The target is a lipocalin-like domain-containing protein from Flavobacteriales.

Target sequence: MKKLNILLVVLITLLSCSSNNESPLINYEGKWVLTQMRESIPNSETTGSEMEWQEFYILNADGTFKKSRERNGIITELFGTYTLLSSSNENLLELTYNSESDIIGSCYSNLNEGMYFQSENILFSNWEQCDGPGLKYKKVN

Starting nanobody, numbered sequentially along the chain: QVQLQESGGGLVQAGGSLRLSCAASGSSSSIYSGGWYRQAPGKQREFVAISVGERTGYAGSVKGRFTISRDNAKNTVYLQMNSLEPEDTAVYYCNVIIENELYWGQGTQVTVSA

Modelled complex:
Amino acid sequence: MKKLNILLVVLITLLSCSSNNESPLINYEGKWVLTQMRESIPNSETTGSEMEWQEFYILNADGTFKKSRERNGIITELFGTYTLLSSSNENLLELTYNSESDIIGSCYSNLNEGMYFQSENILFSNWEQCDGPGLKYKKVN
Amino acid sequence: QVQLQESGGGLVQAGGSLRLSCAASGSSSSIYSGGWYRQAPGKQREFVAISVGERTGYAGSVKGRFTISRDNAKNTVYLQMNSLEPEDTAVYYCNVIIENELYWGQGTQVTVSA
């Protein structure tokens, strides 16, 4: 009986805390489509059908994601979980994949990808810091 | 405006050590992700090391000899370079993600003599 009463009080307290009217930092869930690639040389930006591949992420509210890449008519899809790295900079994502793949742009392991928001609708891969291309994504409706 | 200042380069004999520093100014935000590239004369720029959160990555040619670190209180990224070889001679550039943007430094020369 005492444990049940404690659970009820804790549950009520958690529900009360969750009713705080704080704006979400970023409405990040949804579809993020690759819109621009760049290489390490000046004026190397490509867009649209000129890009070497087409790509998007779907970020789900439950912290799961899908990555889809189409290259040369072949679609490769991967799944995993993401976290918002919330320290003093809540604009960073870390993606952890369920399986290894050559479409993962990892700076330090094949299972992890880092990304950062430039704005609420613009997302970049950090792969450019470590031998990858610059990849810019835009949120779509 | 964010500016990056690299320092700690110079001339060193083979087998020696140098520590590069990359200090970010013009921002109150902390560096979350910082890295180092290098460019030898007549060659393309190549990746050296990266630090993202608590993770690090290294190019195969420097693994075990170089160590990247960060001091968030000083907004500074370091590269400790040990067992230097003449092939490590290059201009070394840092890069950081800070204030939602990627910034590059102007470079510091490292010269390793035989």

All structures and binding changes here are computed predictions, not laboratory measurements.

Trial 1 makes the binder mutations Tyr32Asn/Ile97Arg/Leu102Arg. In CDR1, Tyr32 rests on target Leu85 and Leu92; in CDR3, Ile97 meets target Tyr116 and Gln129, and Leu102 meets target Glu128 and Gln129. Checked in silico, the variant looks like an upgrade and becomes the incumbent, the design on which further mutations are made and judged. The pose shifts: Asn32 hydrogen-bonds to the target's Ser88 backbone, while Arg97 and Arg102 form salt bridges with target Glu90 and Glu128, respectively. Matching these negative charges probably helps, although no mutation is tested alone.

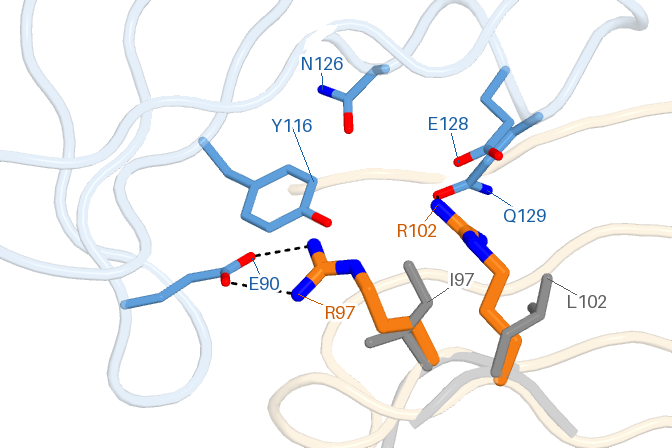
Leu102Arg and Ile97Arg near target Glu90 and Glu128, with the old binder laid onto the new pose, old side chains gray, new ones orange and target residues blue. These views use one predicted model apiece and draw its polar contacts as dashes; the text counts only contacts that most of the models share.

Trial 2, Arg97Val, replaces the arginine that pairs with target Glu90 and lies against Tyr116. Predicted affinity falls sharply, and the incumbent stays. No reliable pose emerges, plausibly because a short, neutral valine cannot supply the salt bridge.

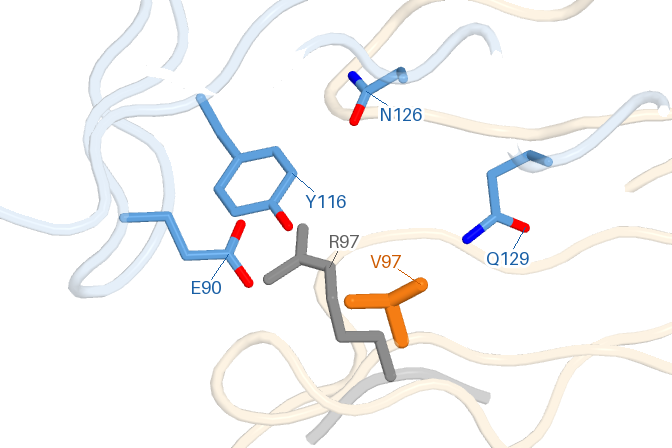
Arg97Val beside target Glu90 and Tyr116.

Trial 3 alters CDR1 with Ser29Gly/Asn32Lys/Gly34Ala. Ser29 has no steady contact, Asn32 bonds to the target's Ser88 backbone, and Gly34 grazes target Gln129. The model suggests much looser binding than the incumbent's. The binder cannot be placed with confidence, so contacts do not reveal which mutation is responsible.

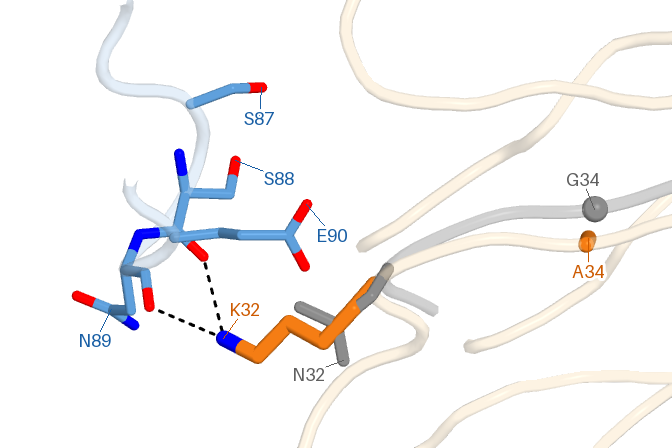
Asn32Lys and Gly34Ala with target Ser88 and Glu90.

Trial 4, Asn32Thr, changes only the residue that bonds to the target's Ser88 backbone and leans on Glu90. In silico, this looks like a large downgrade. Thr32 hydrogen-bonds to target Glu90 instead, suggesting that the backbone bond is the valuable one and that threonine's hydroxyl sits too close to its own main chain to reach it.

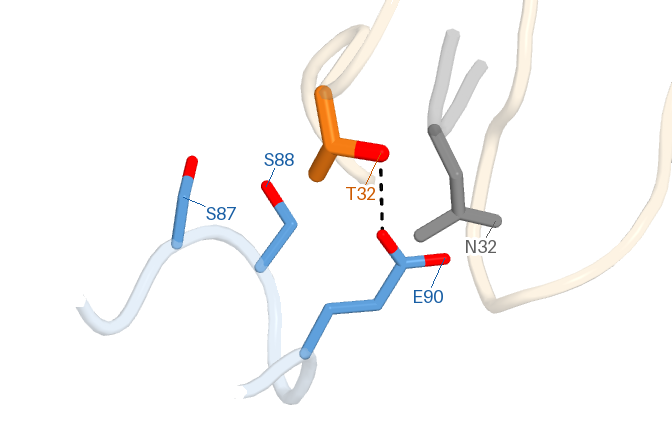
Asn32Thr beside target Ser87, Ser88 and Glu90.

Trial 5 is Ser33Thr/Arg97Tyr. Ser33, in CDR1, hydrogen-bonds to target Gln129, and Arg97 pairs with target Glu90. With these mutations, computed affinity drops steeply, and the pose is uncertain. Losing the positive charge may suffice, as trial 2 suggests, so threonine's effect is unknown.

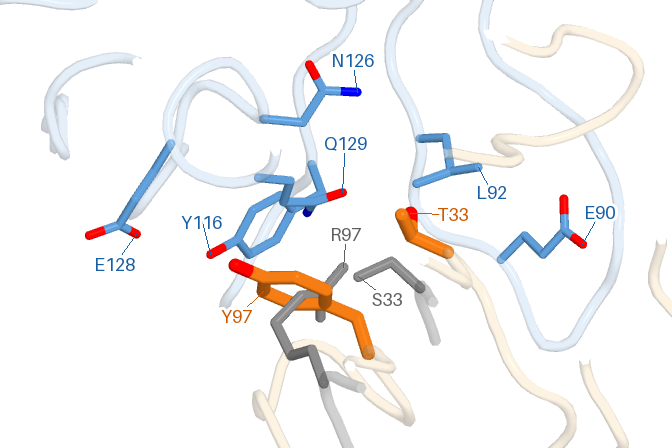
Arg97Tyr and Ser33Thr among target Glu90, Tyr116 and Gln129.

Trial 6, Ser33Tyr/Gly57Met, replaces the serine bonded to target Gln129 and a CDR2 glycine that skims target Cys107 and Tyr108. Modeling indicates greatly weakened binding, with no dependable pose. Either bulky side chain might crowd the interface.

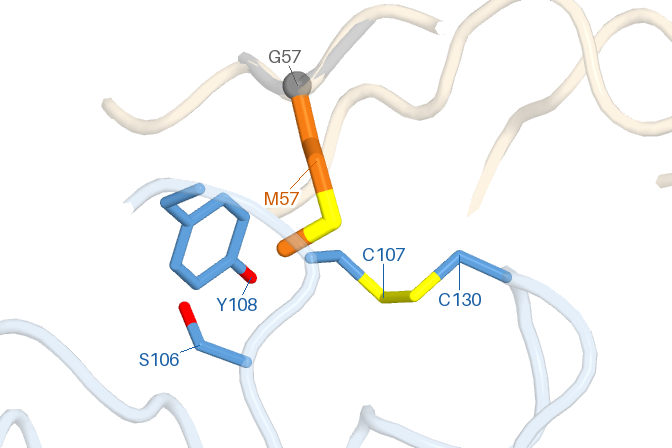
Gly57Met near target Cys107 and Tyr108, with the variant laid onto the earlier design's pose.

Trial 7 combines Gly34Ser/Val52Thr/Gly57Ser. The glycines only brush the target, while Val52, in CDR2, sits against target Leu92 and Asn126. Computationally, this looks like a wash, and the incumbent stays. Ser57 gains a hydrogen bond to the target's Cys107 backbone and Thr52 gains one to target Gln129, but binder Ser33 and Arg102 lose theirs to that glutamine. The gains and losses may cancel.

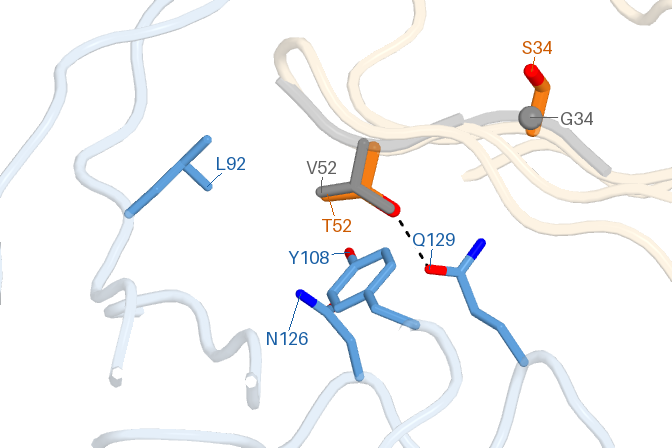
Val52Thr and Gly34Ser with target Leu92, Asn126 and Gln129.

Trial 8 is Val52Leu/Arg102Gln. Val52 touches target Leu92 and Asn126, and Arg102 engages target Glu128 and Gln129. Expected affinity falls far below the incumbent's. Leu52 adds contact with target Tyr108, but Gln102 hardly reaches the target, and the salt bridges from binder positions 97 and 102 both vanish. Lost charge pairing is a likely cause, though the larger leucine may contribute.

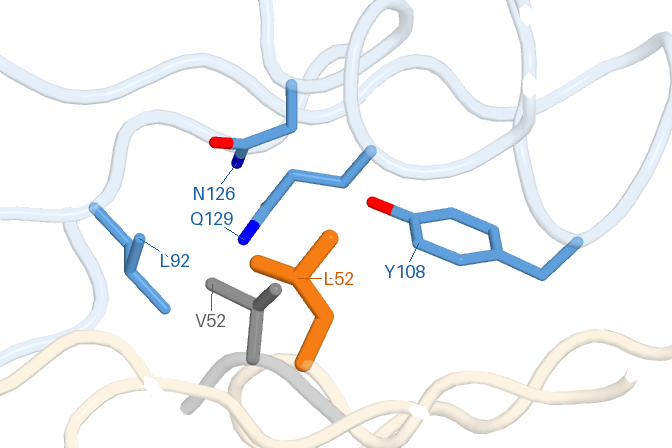
Val52Leu among target Leu92, Tyr108 and Asn126.

Trial 9, Arg55Leu, changes a CDR2 arginine that forms a salt bridge with target Glu94 and lies along Tyr108 and Asn112. The modeled complex suggests looser binding, so Arg55 stays. Leucine touches the same residues without the salt bridge, which implies that charge adds something beyond packing here.

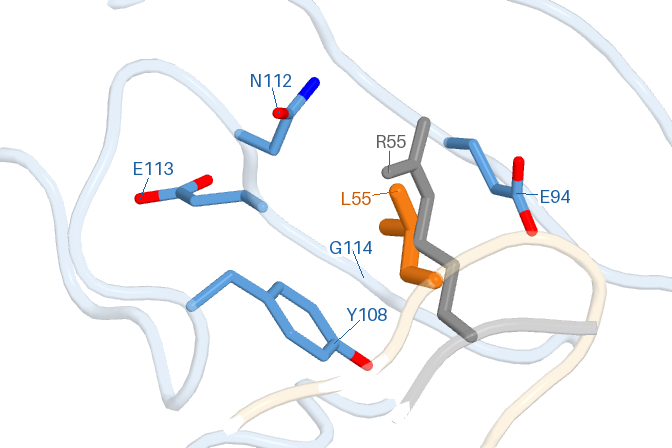
Arg55Leu beside target Glu94, Tyr108 and Asn112.

Trial 10 makes Ile50Leu/Val52Leu in CDR2. Ile50 contacts target Cys107 and Gln129, and Val52 contacts target Leu92 and Asn126. In silico, the pair looks like a severe downgrade, with no trustworthy pose. Both positions remain hydrophobic, so shape may be the issue: leucine branches farther from the backbone than either original residue.

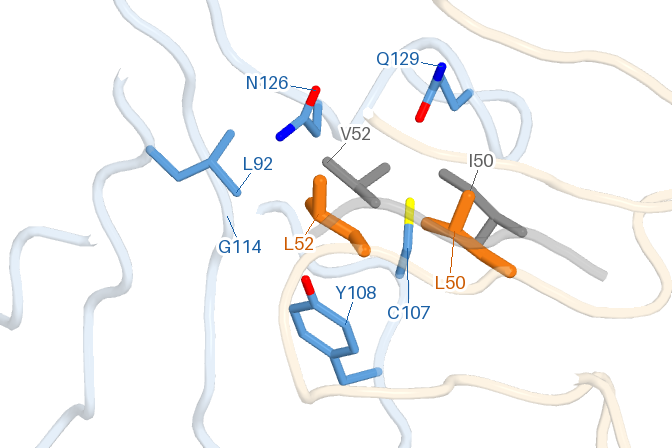
Val52Leu and Ile50Leu with target Leu92, Cys107, Asn126 and Gln129.

Trial 11 is Asn32Leu/Ser33Ala/Tyr58Leu. Asn32 and Ser33 hydrogen-bond to target Ser88 and Gln129, respectively, while Tyr58 in CDR2 lightly touches target Cys107. Predicted affinity falls steeply, and the binder's placement is unresolved. A leucine side chain cannot bond to the target's Ser88 backbone, a plausible cause, although the three effects cannot be separated.

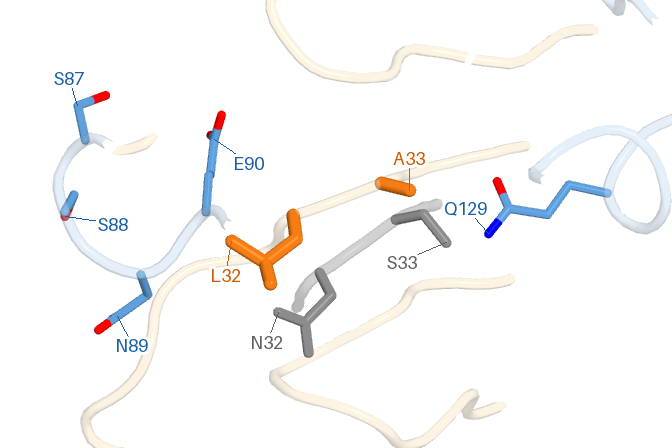
Asn32Leu and Ser33Ala near target Ser88, Glu90 and Gln129.

Trial 12, Ser33Gly, removes the side chain that hydrogen-bonds to target Gln129. The model points to much weaker binding and offers no firm pose. Trial 7 loses the same bond at no net cost, so glycine's flexibility or its lack of a side-chain carbon may matter more than the missing hydroxyl.

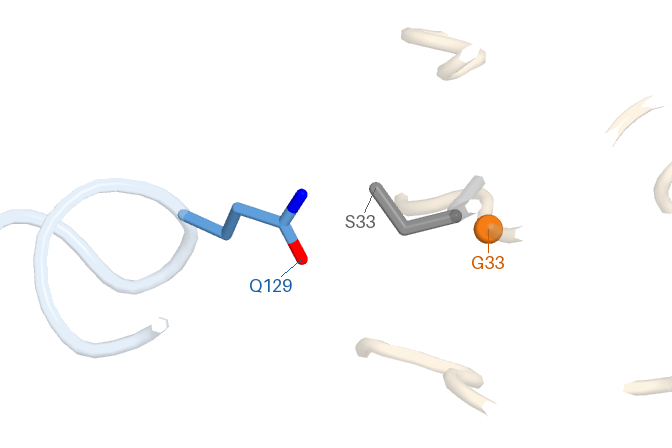
Ser33Gly beside target Gln129.

Trial 13, Asn32His/Ser33Ala, again replaces the residues bonded to the target's Ser88 backbone and Gln129. Checked computationally, it looks like an upgrade and becomes the incumbent. His32 keeps the backbone bond and adds packing against target Ser88, while Ala33 rests on target Gln129. Elsewhere, binder Asn100 gains contacts with target Tyr116 and Phe124, and Arg102 trades its salt bridge with target Glu128 for packing. Histidine's ability to both bond and pack may help, and a methyl group appears sufficient at position 33, but neither mutation can take sole credit.

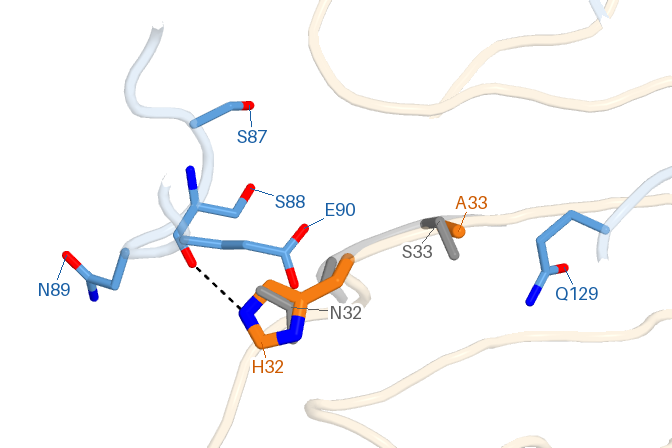
Asn32His and Ser33Ala near target Ser88, Glu90 and Gln129.

Trial 14, Gly35Ser, adds a side chain at a CDR1 position with no consistent target contact. Predicted affinity rises, and this variant becomes the incumbent. Ser35 hydrogen-bonds to both the backbone and the side chain of target Gln129. Binder Asn95 also gains bonds to that glutamine, and Tyr37 gains one to the target's Asp131 backbone. The small hydroxyl probably fills a gap and completes a polar network.

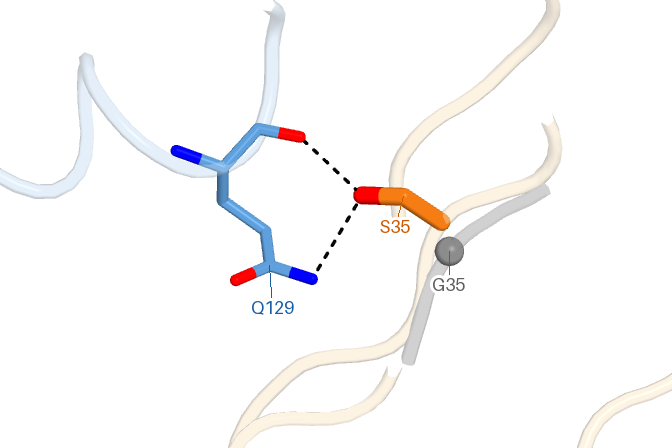
Gly35Ser beside target Gln129.

Trial 15 is Arg55Ile/Asn95Gln/Arg102His. In the current incumbent, Arg55 and Arg102 form salt bridges with target Glu94 and Glu128, and Asn95 in CDR3 bonds to target Gln129. The modeled complex suggests far looser binding. Gln95 and His102 still bond to that glutamine, but both salt bridges disappear, which probably explains much of the decline.

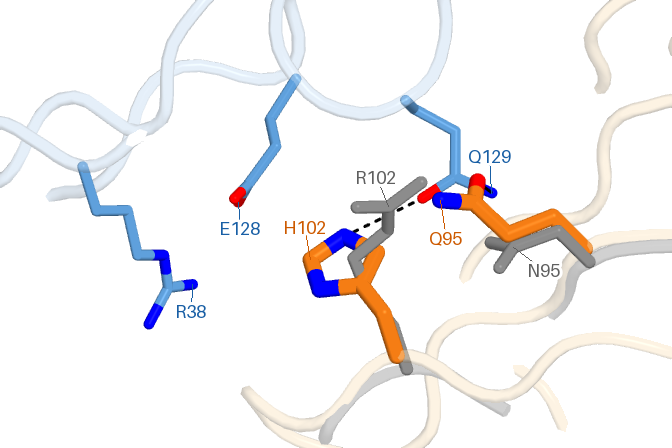
Arg102His and Asn95Gln near target Glu128 and Gln129.

The best design comes from trial 14 and carries Tyr32His/Ser33Ala/Gly35Ser/Ile97Arg/Leu102Arg. It is predicted to bind far better than the starting nanobody, with a confidently modeled interface.

Final sequence: QVQLQESGGGLVQAGGSLRLSCAASGSSSSIHAGSWYRQAPGKQREFVAISVGERTGYAGSVKGRFTISRDNAKNTVYLQMNSLEPEDTAVYYCNVRIENERYWGQGTQVTVSA

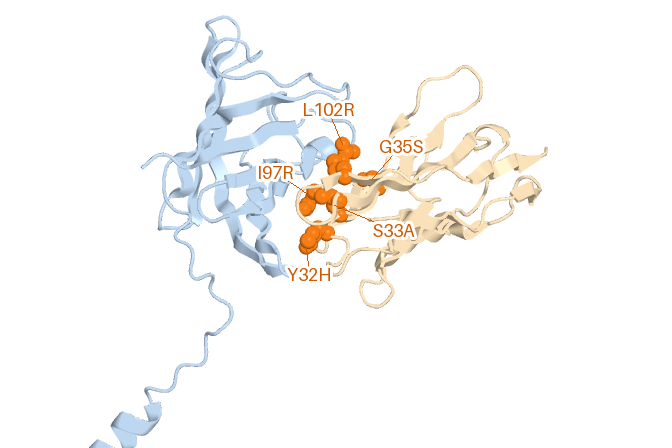
The final complex, with the target pale blue, the binder pale orange and side chains that differ from the start as orange spheres.

The predictions favor a binder that meets target Glu94, Glu90 and Glu128 with arginines at positions 55, 97 and 102, and that surrounds target Gln129 with compact residues: alanine or serine at 33, serine at 35 and asparagine at 95. At binder position 32 they favor histidine or asparagine, which can hydrogen-bond to the target's Ser88 backbone. Binder Ile50 and Val52 supply packing, while framework Tyr37 and Phe47, never varied, contact the target from Gln129 to Asp131.

They disfavor removing the arginines' charges, giving up the backbone bond at position 32, or placing glycine at 33. Larger residues at 33 and leucines at 50 and 52 also look risky, although these appear only alongside other mutations.